The site on this CopC domain-containing protein poses a mixed chemical problem: a binder must cover aromatic and aliphatic side chains while accommodating the charged residues and exposed backbone among them. All structures and outcomes here are computed, so gains and losses reflect predicted interface quality, not measured affinity.

Target sequence: MSKKQNKLIFMACCTVLLLSTGTANAIGLKFSNPQPHQKIKAGNQEIHLIYDHEFDPFRSRLLLINQSGQPDLIPATTALNHREVKTSYPLKAGQYILQWHVWNWKGEESTGEIPFEAVNP

Starting minibinder, 71 residues: SERMFFENKIEIHRKVIAKAKDPDRERDKTKRRFKDIMDDLIEETGESKAAELRRLNREFNAKADEIVANN

In silico complex, binder last:
């Protein structure tokens, strides 16, 4: 499949591709809560990421970057299928970028960013 | 938080050691992984958290040893 068709397929299939543009990842993000540019309520919220391939649960990490650029390292539980990450997080109102890092079993890193906003209920 | 992140990863180590044929080898792998994670986090979050991350790395290396010793 040509590079042109890969770009068109990416644009047609999922908004997640916008978050991972510029670098080809070995592992892609299939689903996210929060979704890119979503407005969610402040308070205790579930963060849930689903990937298209198995990853190493020890190396995986999530960083929550606030408006001032300060990262907060989120402890997250990897599901038994090694394709999903879930956690609860006490969100304050603000603008955020959820930055994720996963590795396949060959040691290749995949990364992405999910911008979103938490608003007072 | 950084502490809660390391707490999460040490529990993975505990489960691995409970089933390990070679616990010393698995502990050495865990220590390398903690060091790699620490180095990456310092690069991503900047030097402002470096002292805390280095302290946590030392603390959790000790916990990795304790888990093997108590197994």
């Amino acid at each position: 499949m040509s590079k042109k068709q890969n770009k068109l397929i990416f644009m047609a299939c999922c908004t997640v591709l916008l978050l991972s543009t510029g670098t080809a990842n070995a592992i892609g993000l299939k689903f996210s809560n929060p979704q890119p540019h979503q407005k969610i309520k402040a308070g205790n919220q579930e963060i849930h990421l689903i990937y298209d391939h198995e990853f190493d649960p020890f190396r995986s990490r999530l960083l929550l970057i606030n408006q001032s650029g300060q990262p907060d390292l989120i402890p997250a539980t990897t599901a038994l299928n090694h394709r999903e990450v879930k956690t609860s997080y006490p969100l304050k109102a603000g603008q955020y970028i959820l930055q994720w890092h996963v590795w396949n079993w060959k040691g290749e890193e995949s990364t992405g960013e999910i911008p979103f906003e938490a608003v007072n209920p | 938080s950084e502490r809660m992140f390391f707490e999460n990863k040490i529990e993975i180590h505990r489960k691995v050691i409970a089933k390990a044929k070679d616990p010393d080898r698995e502990r050495d792998k865990t220590k390398r992984r903690f060091k790699d994670i620490m180095d990456d986090l310092i690069e991503e979050t900047g030097e402002s958290k470096a002292a805390e991350l280095r302290r946590l790395n030392r603390e959790f290396n000790a916990k990795a040893d304790e888990i093997v010793a108590n197994n």

The binder lays helices 1 and 2 across the target's Phe58 loop and the strands bearing Arg61, Leu63 and Leu73. Each step modifies the incumbent, the best design so far.

In step 1, M4Q+F5M+D40Q is predicted to impair binding. Originally, binder Met4 touches target Pro75, Phe5 lies against target Arg61 and Leu73, and Asp40 pairs with that arginine. The variant cannot be placed reliably, and no single substitution can be blamed.

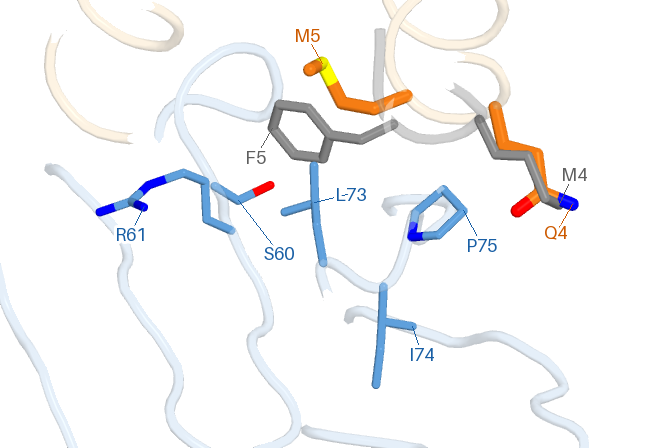
F5M and M4Q, old side chains gray and new ones orange, with target Ser60, Arg61, Leu73, Ile74 and Pro75 in blue. Dashes in these pictures mark polar contacts in a single prediction; the discussion ignores those that don't recur across predictions.

Step 2, R33E, gives a predicted loss. Arg33 on helix 2 forms a salt bridge with target Asp56 and rests on Phe58. Charge reversal plausibly turns attraction into repulsion, although no dependable model of the complex confirms this.

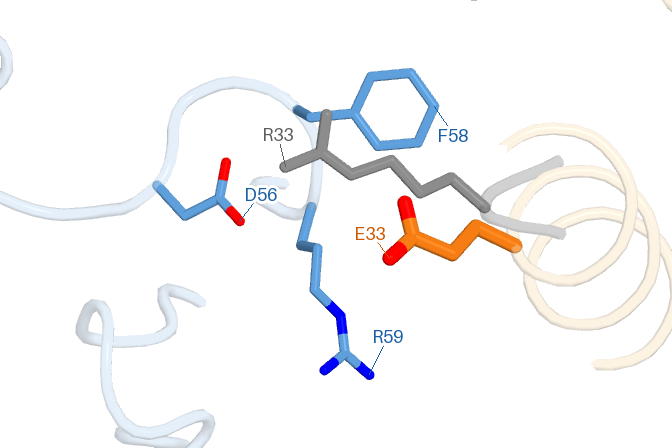
R33E with target Asp56, Phe58 and Arg59.

Step 3, E2F+R33Y+E44I, leaves predicted binding about level. Binder Phe2 meets target Leu73, Tyr33 meets target Phe58 and Arg59, and Ile44 meets target Pro71. This packing may offset the lost salt bridges to target Asp56 and Arg61 and the lost backbone hydrogen bond from binder Ser1. The starting design stays.

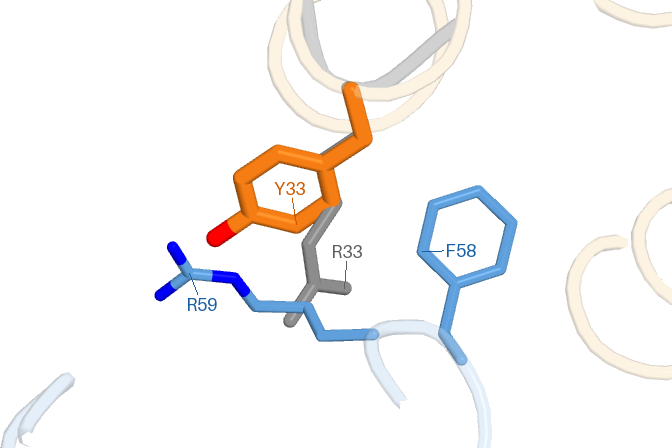
R33Y with target Phe58 and Arg59, the old binder overlaid on the new pose.

In step 4, H13F is predicted to improve binding and is kept. Neither side chain at this helix 1 position touches the target consistently. Elsewhere, binder Glu2 and Asn8 gain packing on target Leu73 and Pro75, while binder Asp40 loses its salt bridge. These shifts do not clearly explain the gain.

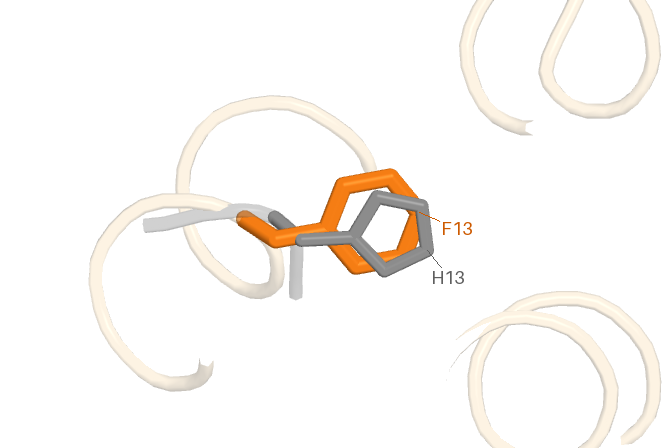
H13F, with no target residue near enough to draw.

Step 5, F5M alone, brings a predicted loss. On helix 1, methionine still touches target Leu73 but gives up Arg61, and binder Asn8 leaves target Pro75. A flat ring probably spans the arginine and leucine better than a flexible chain does.

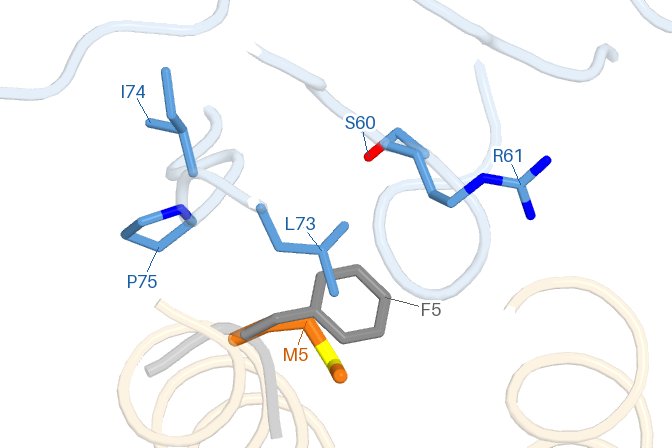
F5M with target Ser60, Arg61, Leu73, Ile74 and Pro75.

Step 6, T45F, yields a predicted gain and joins the incumbent. Thr45 on helix 2 only grazes target Pro71, whereas phenylalanine sits against both Pro71 and Leu63. The larger side chain appears to cover a nonpolar patch beyond threonine's reach, outweighing some lost packing on target Leu73.

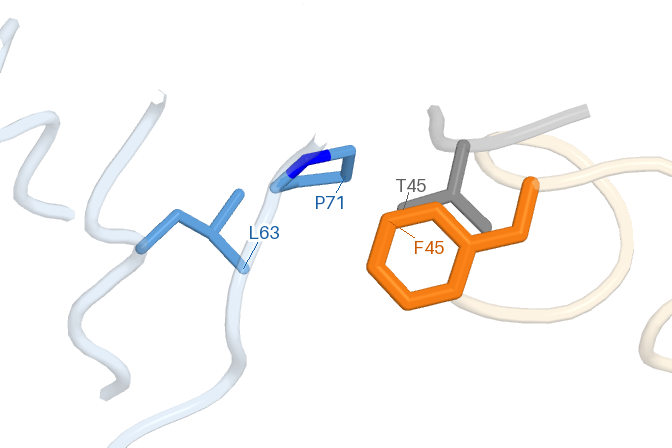
T45F with target Leu63 and Pro71.

In step 7, S1F+K9W+T30M is predicted to impair binding severely. In the incumbent, binder Ser1 hydrogen-bonds to target Asp72 and Leu73, and binder Thr30 touches target Phe58. Lys9 on helix 1 hydrogen-bonds to the backbone of target Pro57, Phe58 and Ser60. Tryptophan cannot reproduce that ammonium group's network, a plausible cause, but the substitutions are not separated and the variant's placement is uncertain.

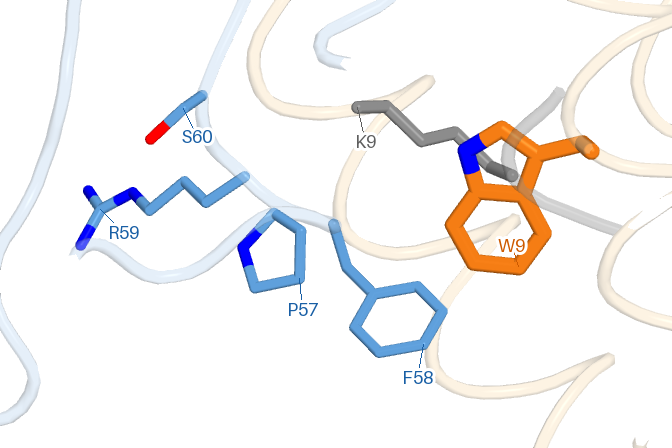
K9W with target Pro57, Phe58, Arg59 and Ser60.

Step 8, N8K+R33E+F45Y, makes little predicted difference and is not retained. Binder Lys8 still touches target Pro75, and Tyr45 still covers target Leu63 and Pro71. Binder Glu33 sits near the like-charged target Asp56 but packs against Phe58 and Arg59, while binder Asp40 replaces Glu44 as the partner of target Arg61. The cost of R33E in step 2 thus seems to depend on context or to be offset here.

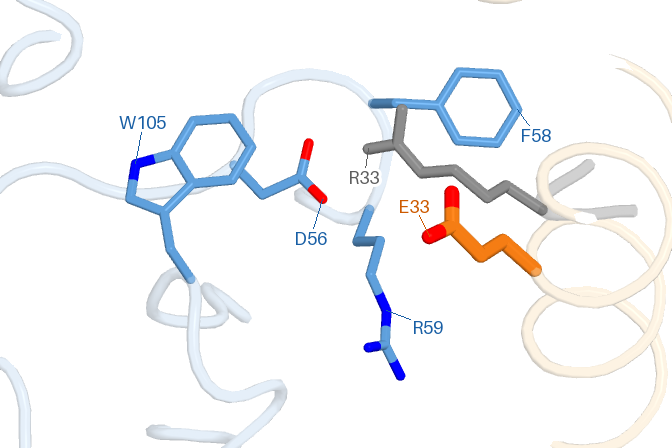
R33E with target Asp56, Phe58, Arg59 and Trp105.

Step 9, L41Q, produces a large predicted loss. Leu41 on helix 2 lies against target Arg61, whereas glutamine contacts Leu73 instead. That exchange alone hardly explains the size of the loss; burying a polar amide among nonpolar groups may be the real cost.

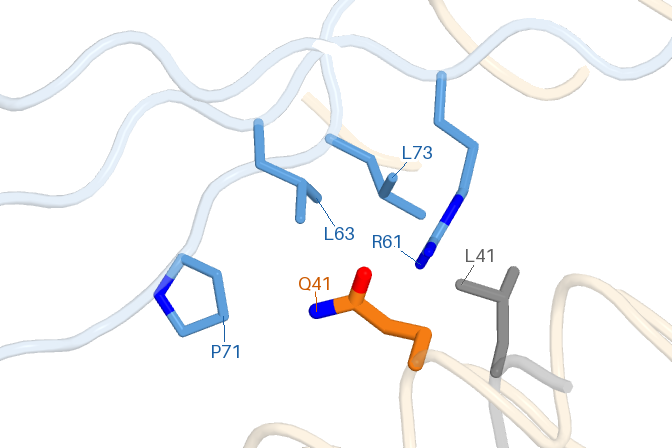
L41Q with target Arg61, Leu63, Pro71 and Leu73.

In step 10, S1F+K9L+L41I is predicted to impair binding sharply, and no trustworthy arrangement emerges. Leucine cannot make the side-chain hydrogen bonds of binder Lys9, and isoleucine reshapes the group facing target Arg61. Steps 7 and 10 both remove Lys9, but they also share S1F, so the lysine's importance remains an inference.

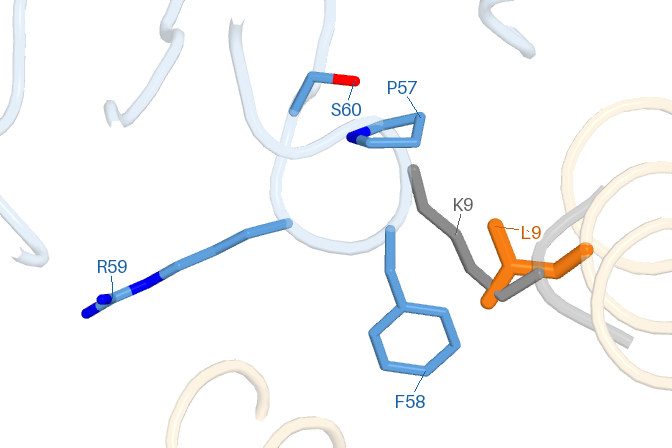
K9L with target Pro57, Phe58, Arg59 and Ser60, the variant overlaid on the earlier pose.

Step 11, T30Y, is carried forward with a predicted gain. Both residues contact target Phe58 from helix 2, but tyrosine offers a broader, aromatic surface that probably encloses the ring better. Binder Ile12 also picks up target Pro57.

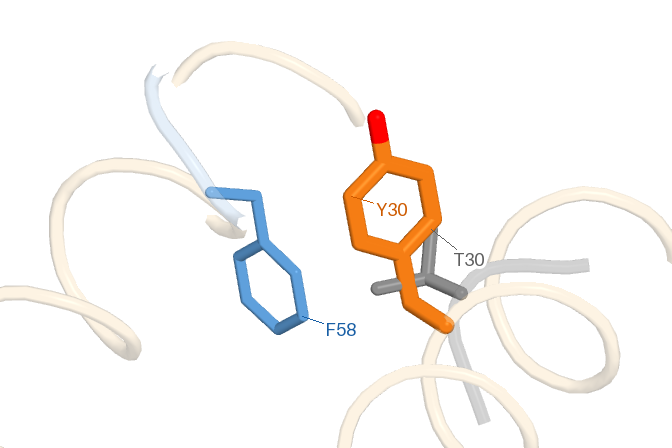
T30Y with target Phe58.

In step 12, E44I leaves predicted binding essentially unchanged, and the incumbent stands. This helix 2 position trades a salt bridge with target Arg61 for nonpolar contact with Leu63 and Pro71, while binder Ser1, Phe5 and Asn8 shed contacts. The effects appear to cancel.

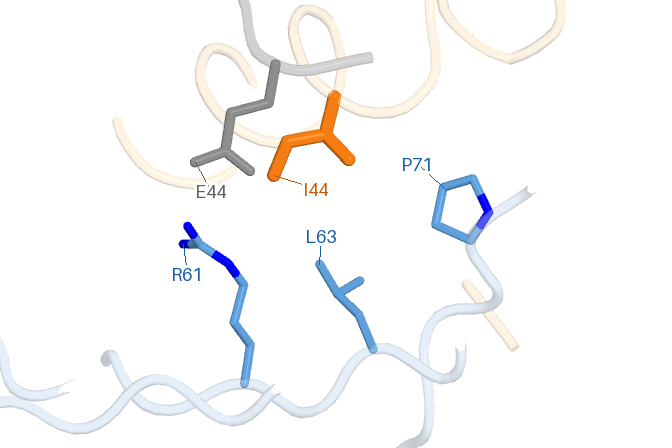
E44I with target Arg61, Leu63 and Pro71.

Step 13, M4F+Y30D+L41W, incurs a large predicted loss and leaves the binding geometry unresolved. Aspartate puts a charge where tyrosine met target Phe58, tryptophan may crowd target Arg61 and Leu73, and phenylalanine adds bulk near target Pro75. Any of these could contribute.

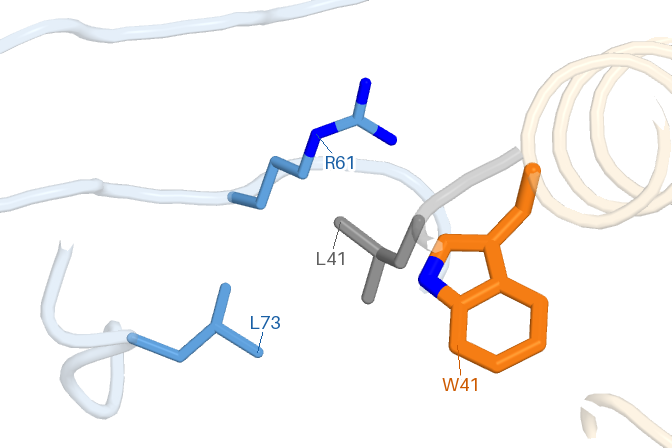
L41W with target Arg61 and Leu73, the variant overlaid on the earlier pose.

Step 14, R33K, is predicted to be about neutral, so Arg33 stays in the binder. Lysine preserves both the salt bridge to target Asp56 and the contact with Phe58, suggesting that either long, positive side chain serves.

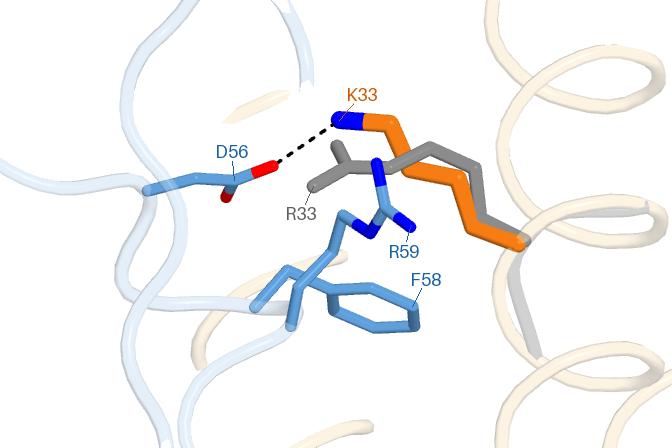
R33K with target Asp56, Phe58 and Arg59, the old binder overlaid on the new pose.

In step 15, E2F+M4A+N8L is predicted to improve binding and is adopted. On helix 1, Phe2 settles against target Leu73, which glutamate scarcely reached, and Ala4 maintains contact with target Pro75. Binder Leu8 also touches that proline and replaces a hydrogen bond to the backbone of target Ala76 with packing. Binder Asp40 regains its salt bridge as well. Better nonpolar coverage is a likely explanation, though the credit belongs to the set.

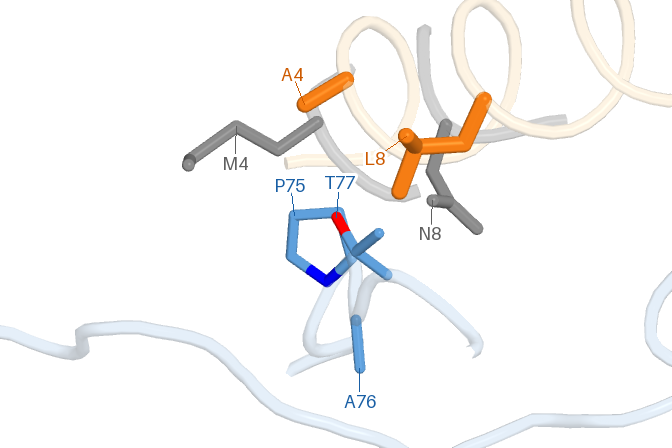
N8L and M4A with target Pro75, Ala76 and Thr77.

Step 16, Y30N, causes a large predicted loss. Asparagine makes only glancing contact with target Phe58, and binder Phe34 and Phe60 also lose that ring. New contacts from binder Phe13 to target Phe58 and binder Asp40 to target Arg59 do not compensate. Together with step 11, this suggests that a large ring at position 30 supports the surrounding aromatic cluster.

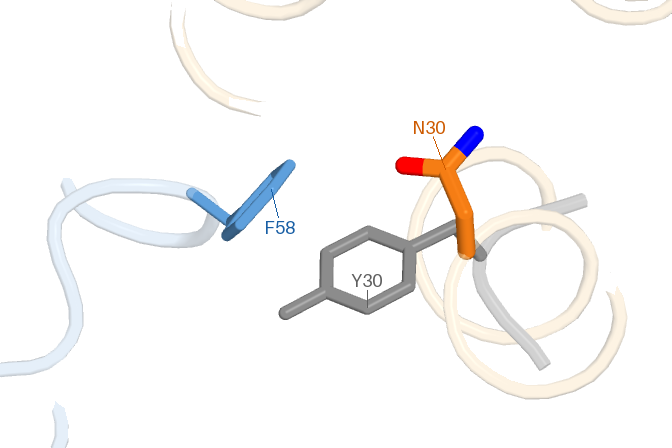
Y30N with target Phe58.

The best design is the incumbent from step 15. It carries E2F+M4A+N8L+H13F+T30Y+T45F and shows a large predicted gain over the start, with a confidently modelled interface.

Final sequence: SFRAFFELKIEIFRKVIAKAKDPDRERDKYKRRFKDIMDDLIEEFGESKAAELRRLNREFNAKADEIVANN

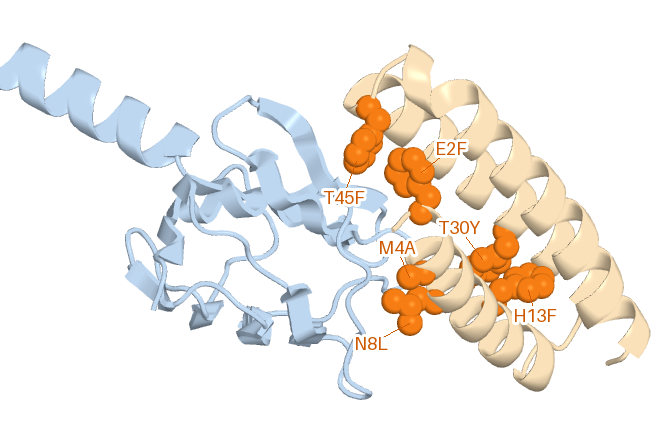
The final complex, target pale blue and binder pale orange, with side chains that differ from the start as orange spheres.

The predictions favor a binder that encloses target Phe58 with nonpolar and aromatic side chains, here Ile12, Tyr30, Phe34, Ile37 and Phe60. They also favor covering target Leu63, Pro71 and Leu73 with rings at binder positions 5 and 45 and leucine at 41. Binder Phe2, Ala4 and Leu8 help as a group along target Leu73 to Ala76, and binder Phe13 helps without steady contact.

Among polar contacts, the favored designs keep binder Lys9 bonded to the target loop backbone and binder Ser1 paired with the backbone of target Leu73. Arginine or lysine at binder position 33 suits target Asp56, while position 44 accepts glutamate or isoleucine. The predictions disfavor asparagine at 30, glutamine at 41, methionine at 5, replacing Ser1 and Lys9 together, and glutamate at 33 when introduced alone.